User: How does a nanobody grip a mostly helical surface where greasy side chains lie among charged and polar ones? The target is a NIPSNAP domain-containing protein from Bacillales.

Target sequence: MVYRVRTYEIIPDVLPQFNHFFHEYLLPNQIRFGAVLIGRWVNMGRTKITAIWKYESMDHLKQIEKSIKETSLHQIAQSYRKTIEPLFISTHEEYWNMTGSYNGEGDVK

Starting nanobody: QVQLVESGGGLVQAGGSLRLSCAASGSPISGYFVGWYRQAPGKQRELVAAILIDGIIIYADSVKGRFTLSRDNAKNTVYLQMNSLKPEDTAVYYCNVARYAEYWGQGTQVTVSS

Co-folded model of the target and the binder:
């Protein structure tokens, strides 16, 4: 099991638009190809969003991303993205392992 | 679970018009991103026009002002009105619906002669 931790620095005003883009344009493709969203959070100051995704492996993650890029929804999302203001200032991404099994969900397959 | 059937393709002279139809069955298309794509020989399939979930319509730059996308939810049908056709518009045109799954029609040939 591998966990992708993606953090975005944002301006608070864009939060509703970023949530809309994520939920309608990004999430369906991820679910379609078997990515699992652990959670997506905003800090209290609304300047950062963190999302954590679970994958079976780094190869599984790469295969999912390759598959997403070939979809019509990805193409629509990219075209839509060009029509709206920037949704984030910067992004950072890390890949983590779980330190053990928790609530029977963790690294158990 | 969604079946899509395109119609309305054919041969037309440059400057002419065609109206493509995509009839859907199995599920209502109102809950999907709905679009038309085209593929010319030896090229990758490209987006022509799409209806977004919120009802906004987007067009490829190459067709803006010439093509009009519309949807009739009561007939579960999507239309692409193509005006001022150019030889560069020659392709197979595919209807598509997408959200948590993706469905394609069989395609309809559009040939624009000079």
């Amino acid at each position: 099991m591998v966990y992708r931790v993606r953090t975005y620095e944002i301006i608070p005003d864009v939060l509703p638009q970023f949530n809309h883009f994520f939920h309608e344009y990004l999430l369906p493709n991820q679910i379609r190809f078997g990515a699992v969203l652990i959670g997506r959070w905003v800090n209290m100051g609304r300047t950062k969003i963190t999302a954590i995704w679970k994958y079976e492996s780094m190869d599984h993650l790469k295969q999912i991303e390759k598959s997403i890029k070939e979809t019509s929804l990805h193409q629509i999302a990219q075209s839509y993205r060009k029509t709206i203001e920037p949704l984030f200032i910067s992004t950072h991404e890390e890949y983590w392992n779980m330190t053990g099994s928790y609530n029977g969900e963790g690294d158990v397959k | 679970q969604v079946q899509l059937v395109e119609s309305g393709g054919g041969l037309v002279q440059a400057g002419g018009s065609l109206r493509l139809s995509c009839a859907a069955s199995g599920s209502p298309i109102s809950g999907y991103f709905v679009g038309w794509y085209r593929q010319a020989p030896g090229k990758q399939r490209e987006l022509v026009a799409a209806i977004l979930i919120d009802g906004i319509i987007i067009y490829a730059d190459s067709v803006k002002g010439r093509f009009t996308l519309s949807r009739d939810n009561a007939k579960n049908t999507v239309y692409l009105q193509m005006n001022s056709l150019k030889p560069e518009d020659t392709a197979v045109y595919y209807c598509n619906v997408a959200r948590y799954a993706e469905y394609w029609g069989q395609g309809t040939q559009v040939t624009v002669s000079s």

Advisor: It has to cover the hydrocarbon without leaving buried polar groups unpartnered. All structures and binding outcomes here are computed, not measured. Numbering runs sequentially along each chain, without an antibody scheme. Each design is compared with the parent, the best so far.

User: The binder's E102, in CDR3, lies against the target's R32 and forms a salt bridge with it. What does E102Y do?

Advisor: It is predicted to weaken binding sharply, and the nanobody has no reliable placement. Tyrosine cannot supply the negative charge that probably holds R32.

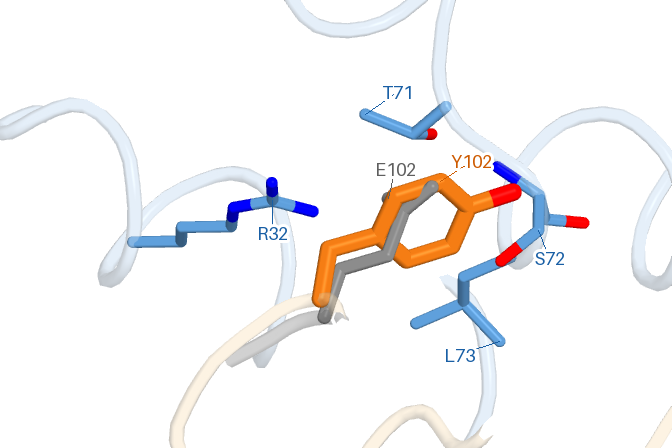
E102Y overlaid on the parent's pose near target R32 and S72, with the old side chain gray, the new one orange and target residues blue. Here and below, any dashes link polar atoms that lie close in one sampled model; the text follows the consensus of the predictions, so the two can differ.

User: F33 in CDR1 rests on the target's E24, Y25, L73 and I76. What about F33V+E102L, which also changes the partner of R32?

Advisor: Computed binding falls steeply, and the pose is uncertain. Losing either the ring's coverage or the salt bridge could be responsible.

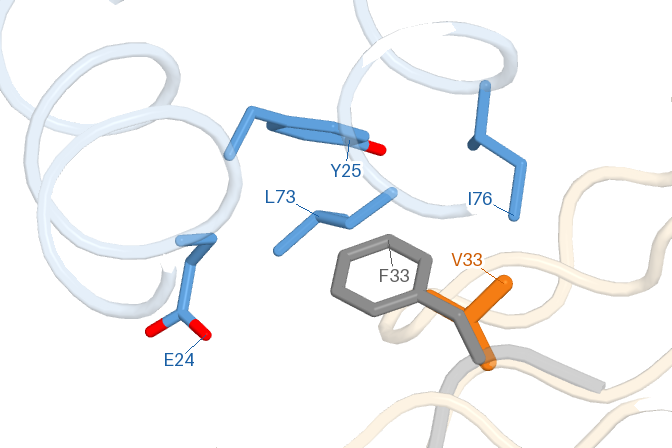
F33V overlaid on the parent's pose near target E24, Y25, L73 and I76.

User: A98 in CDR3 only grazes the target's S72 and L73. And A98Y?

Advisor: It comes out far behind in the prediction, with no dependable docking. The space beside alanine is probably too small for a ring.

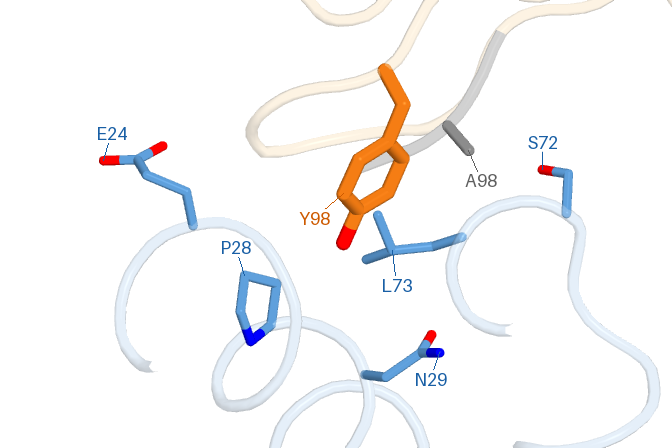
A98Y with target E24, P28, S72 and L73.

User: In CDR2, A50 touches the target's I76, and L52 touches its Y25 and Y80. How does A50I+L52I fare?

Advisor: The pair is predicted to be very harmful, and the complex is poorly defined. Isoleucine branches close to the backbone and might crowd either position.

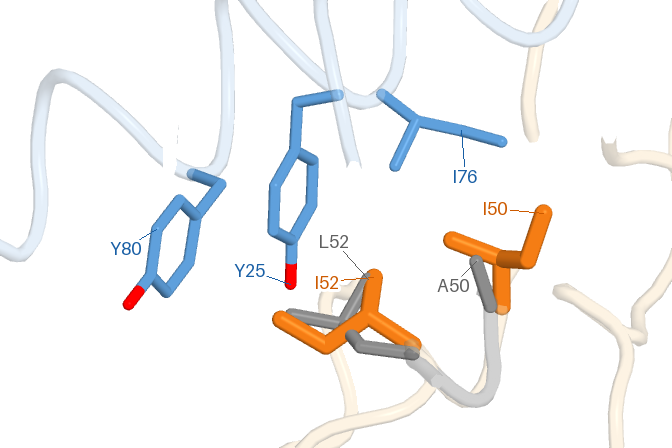
A50I+L52I with target Y25, I76 and Y80.

User: D54 in CDR2 brushes the target's H20 and Y25. R99 in CDR3 forms a salt bridge with its E24 and touches P28. What follows from D54E+R99E?

Advisor: Computed binding drops a long way, without a trustworthy pose. Glutamate at 99 could repel E24, though the longer acid at 54 may contribute.

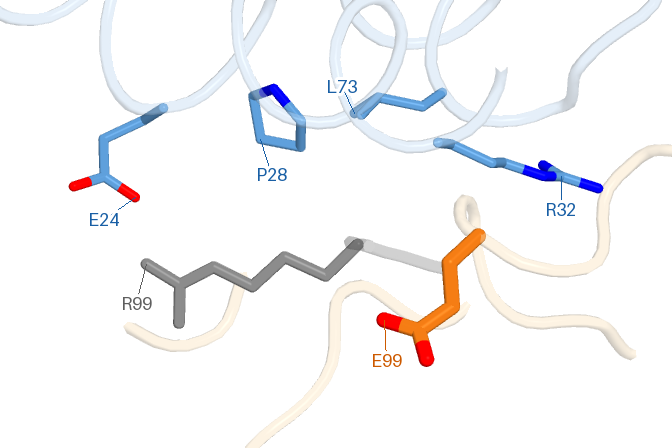
R99E overlaid on the parent's pose near target E24, P28 and R32.

User: N96 in CDR3 hydrogen-bonds to the target's S72, while F33 covers the patch around Y25 and L73. What about F33R+N96R?

Advisor: This design lands far behind in the prediction, its placement unresolved. Long, charged side chains may be hard to bury here, but their effects cannot be separated.

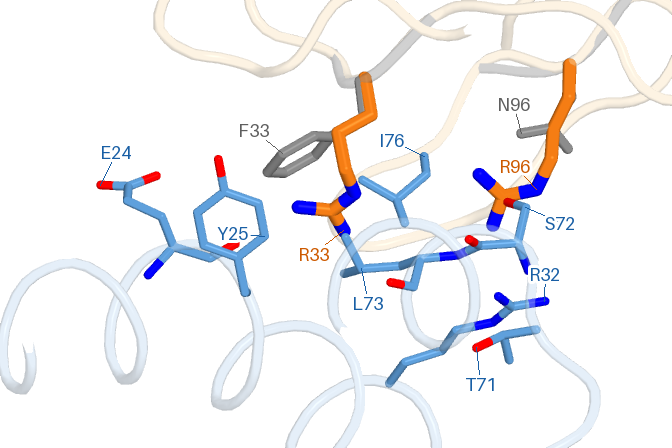
F33R+N96R overlaid on the parent's pose near target E24, Y25, S72 and L73.

User: Y100 in CDR3 lies against the target's P28 and I31. What happens with Y100L?

Advisor: Predicted binding weakens greatly, and no convincing pose emerges. Hydrophobicity alone seems insufficient, perhaps because leucine lacks tyrosine's flat face and reach.

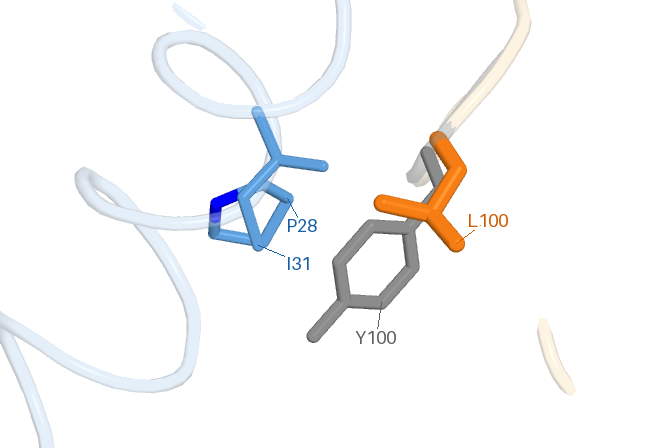
Y100L with target P28 and I31.

User: I58 in CDR2 skims the target's I76, S79 and Y80. And I58V+Y100L, again changing the residue on P28 and I31?

Advisor: Computed binding goes far down, with the pose again uncertain. Y100L does that alone, so this reveals little about valine at 58.

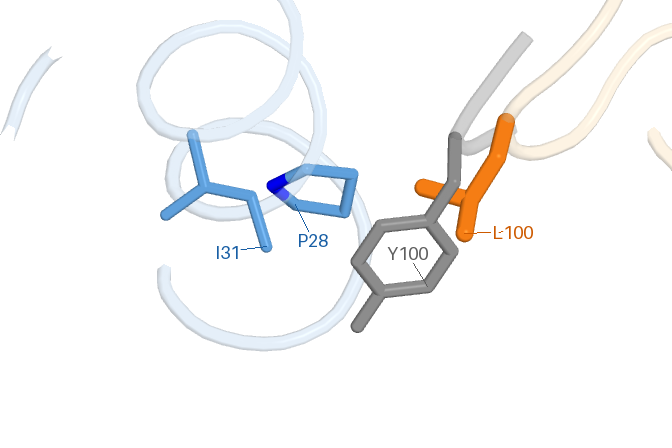
Y100L with target P28 and I31.

User: How about L52F, where leucine meets the target's Y25 and Y80?

Advisor: It comes out behind in the prediction. Phenylalanine keeps both neighbors and adds I76, so the contacts do not explain the loss.

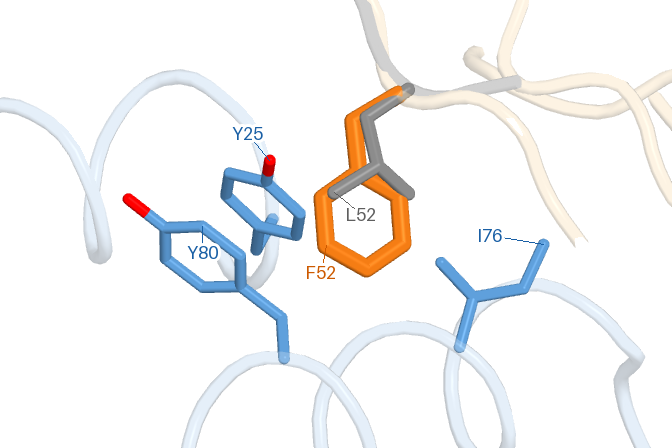
L52F with target Y25, I76 and Y80.

User: And L52Y, replacing that same leucine beside Y25 and Y80?

Advisor: It is predicted to weaken binding. Tyrosine touches Y25, I76 and Y80 and hydrogen-bonds to the backbone of the latter two, but the binder's framework W104 leaves the target's S72. A ring here may nudge the nanobody out of its best fit.

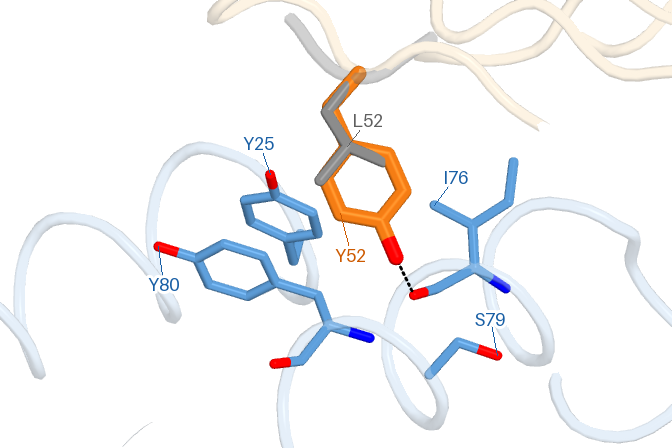
L52Y with target Y25, I76 and Y80.

User: I53 in CDR2 makes only faint contact with the target's E24. What does I53R do?

Advisor: Computed binding goes up, making this the new parent. Arginine forms a salt bridge with E24, probably a better match for that carboxylate than hydrocarbon, although the binder's L52 loses touch with Y25.

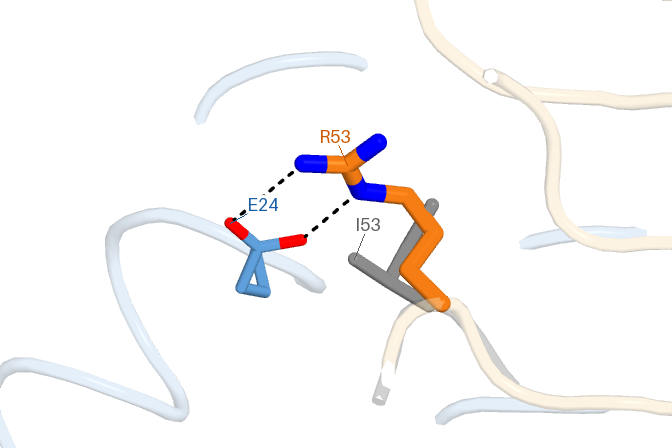
I53R with target E24.

User: On this parent, Y100 still covers the target's P28 and I31. What about Y100D?

Advisor: It is predicted to be strongly harmful. Aspartate leaves both and merely grazes R32, while the binder's framework L47 loses a backbone hydrogen bond to Q75. A short acid seems a poor cover for this nonpolar patch.

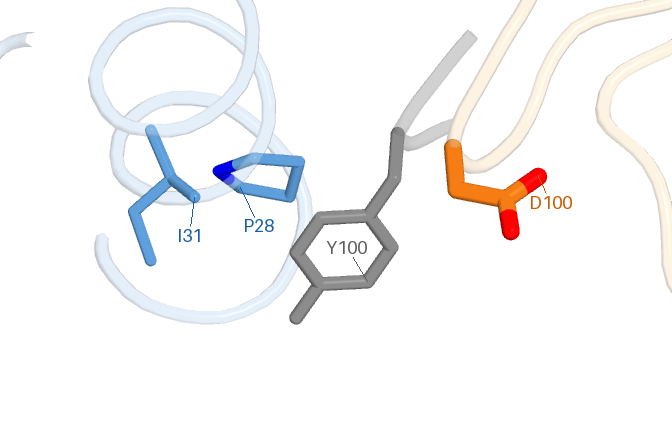
Y100D with target P28 and I31.

User: L52 now rests on the target's Y80, and Y100 on P28 and I31. How does L52F+Y100F do?

Advisor: It finishes far behind in the prediction. F52 touches Y25, I76 and Y80, and F100 keeps tyrosine's partners. Elsewhere the binder's I56 gains Y80 and E102 gains S72, but W104 loses S72 and L47 its bond to Q75. L52F alone costs less on the earlier parent, so the hydroxyl at 100 may matter, though no design isolates it.

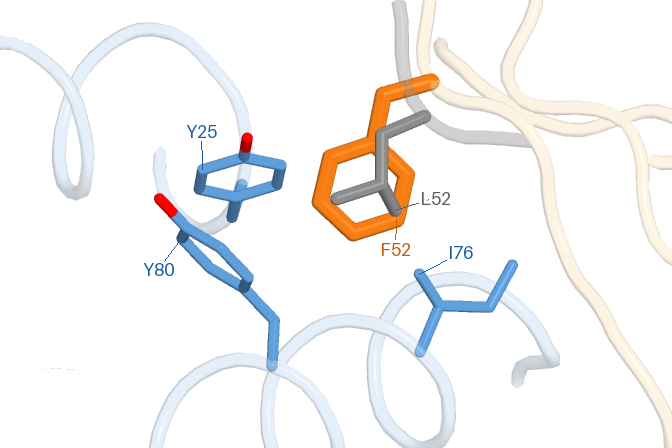
L52F with target Y25, I76 and Y80.

User: F33 meets the target's E24, Y25, L73 and I76, and I58 now leans on S79. What about F33H+I58L?

Advisor: The pair is predicted to strengthen binding and becomes the parent, retaining R53. H33 hydrogen-bonds to E24 and stays against Y25, while L58 reaches both S79 and Y80. The binder's I56 gains Y80 and A98 gains L73, though L47 loses its bond to Q75. A polar ring beside the acid or better coverage of Y80 could each explain the gain.

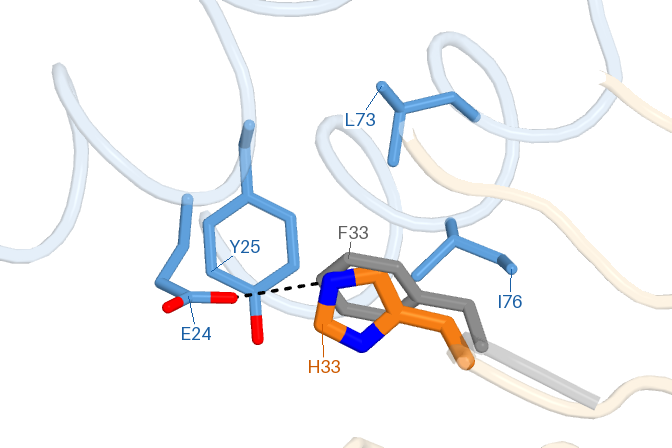
F33H with target E24, Y25, L73 and I76.

User: R99 now makes only glancing contact with the target's E24, P28 and L73. What does R99F do?

Advisor: It comes out ahead in the prediction and is carried forward. Phenylalanine settles against E24 and P28, the binder's H33 gains a hydrogen bond to the E24 backbone, and D54 gains one to H20. With R53 pairing with E24, position 99 is probably more useful as a nonpolar surface than as a charge.

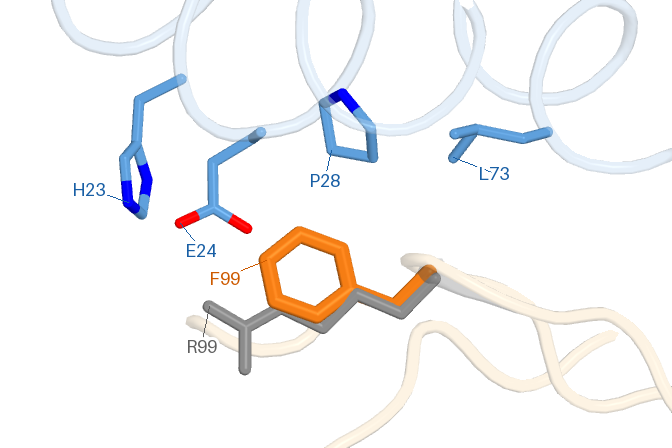
R99F with target E24, P28 and L73.

User: G31 in CDR1 has no lasting target contact, and F99 sits on E24 and P28. And G31N+F99Y?

Advisor: The pair is predicted to be harmless but no help, so the parent stays. N31 also makes no persistent contact, and Y99 keeps the same partners, suggesting that either six-membered ring serves.

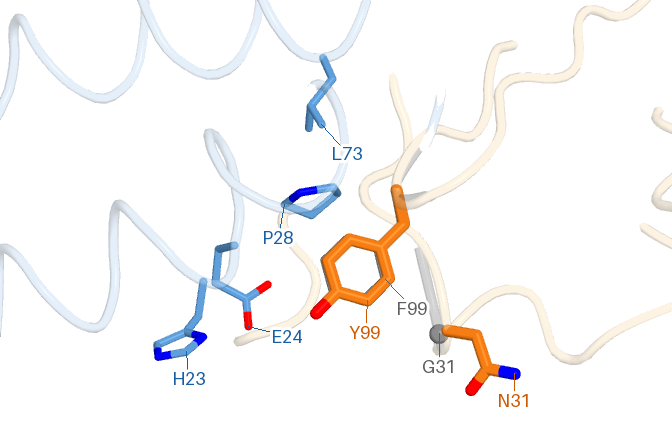
G31N+F99Y with target E24 and P28.

User: I56 in CDR2 touches the target's Y80. How does I56V fare?

Advisor: Computed binding is about level, and the parent is kept. Valine falls short of Y80, and the binder's D54 loses its bond to H20, so both contacts look dispensable.

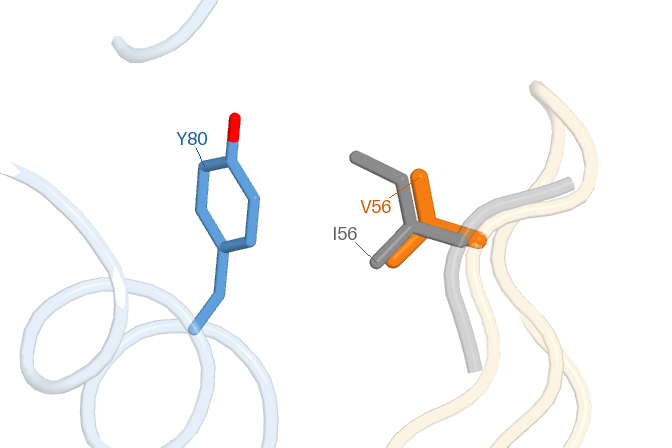
I56V with target Y80.

User: F99 covers the target's E24 and P28, and Y100 its P28 and I31. What about F99H+Y100Q?

Advisor: Computed binding goes down. H99 only brushes the target, and Q100 keeps P28 but loses I31. The binder's R53 lies closer against E24, yet H33 loses L73 and its bond to the E24 backbone, and D54 lets go of H20. Smaller, more polar residues probably cover this patch less well, though the cost cannot be assigned to either.

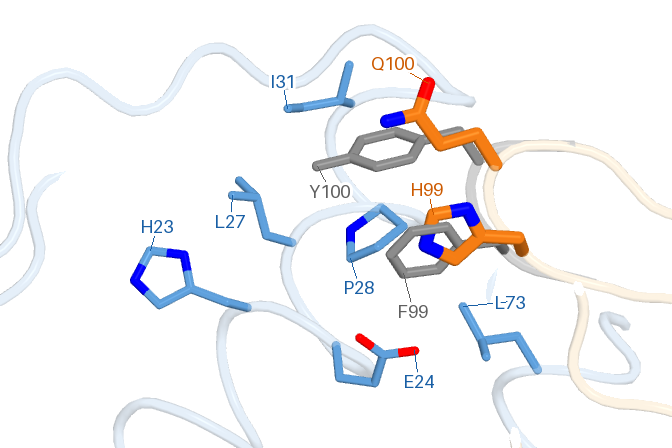
F99H+Y100Q with target E24, P28 and I31.

User: L58 lies against the target's S79 and Y80. What does L58P do?

Advisor: It is predicted to be harmful. Proline just skims S79, and the binder's L47 loses contact with I76, although D54 rests against H20. Proline probably lacks the reach and may distort the local backbone.

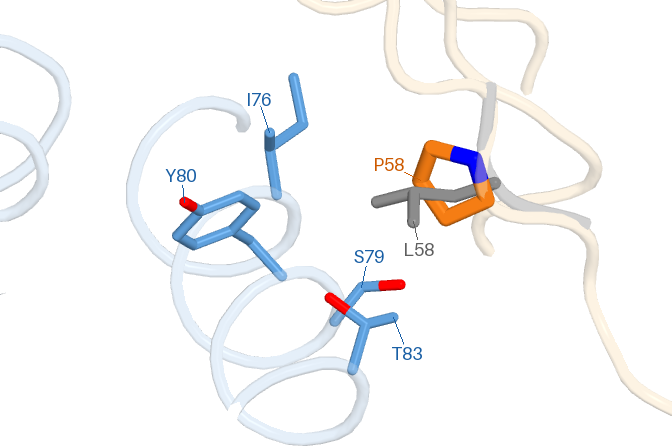
L58P with target I76, S79 and Y80.

User: Which design is best overall, and what does this target want?

Advisor: The best carries F33H+I53R+I58L+R99F. It comes out far ahead of the start in the prediction, with a confidently modelled interface.

Its sequence: QVQLVESGGGLVQAGGSLRLSCAASGSPISGYHVGWYRQAPGKQRELVAAILRDGIILYADSVKGRFTLSRDNAKNTVYLQMNSLKPEDTAVYYCNVAFYAEYWGQGTQVTVSS

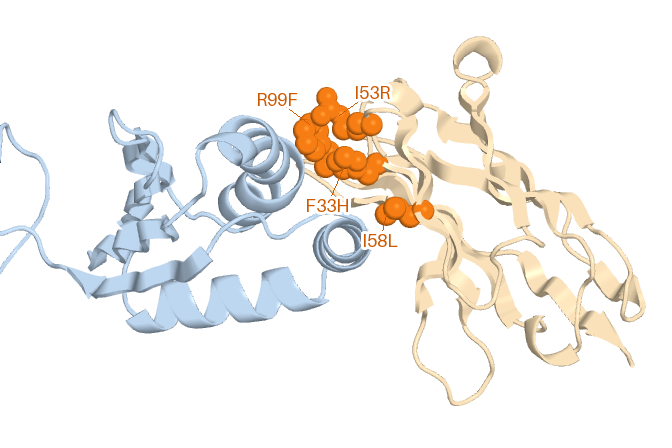
The final complex, with the target pale blue, the binder pale orange and the side chains that differ from the start as orange spheres.

Advisor: The predictions favor charged partners for the target's charges: binder R53 for E24, and binder E102 for R32. Around the target's P28 and I31 they favor broad rings, with phenylalanine or tyrosine at binder position 99 and tyrosine at 100. Histidine at 33, bonding to E24, and leucine at 58, covering S79 and Y80, are favored as a pair.

The best model also keeps the binder's small A50 and A98 against the target's I76 and L73, and L52 against Y80. Binder Y37, N96, E102 and W104 gather around the target's S72, while L47 meets Q75 and I76. Binder positions 31 and 56 appear tolerant of the changes tried.

The predictions argue against rings at binder positions 52 and 98, proline at 58, leucine or aspartate at 100, and giving up the acid at 102.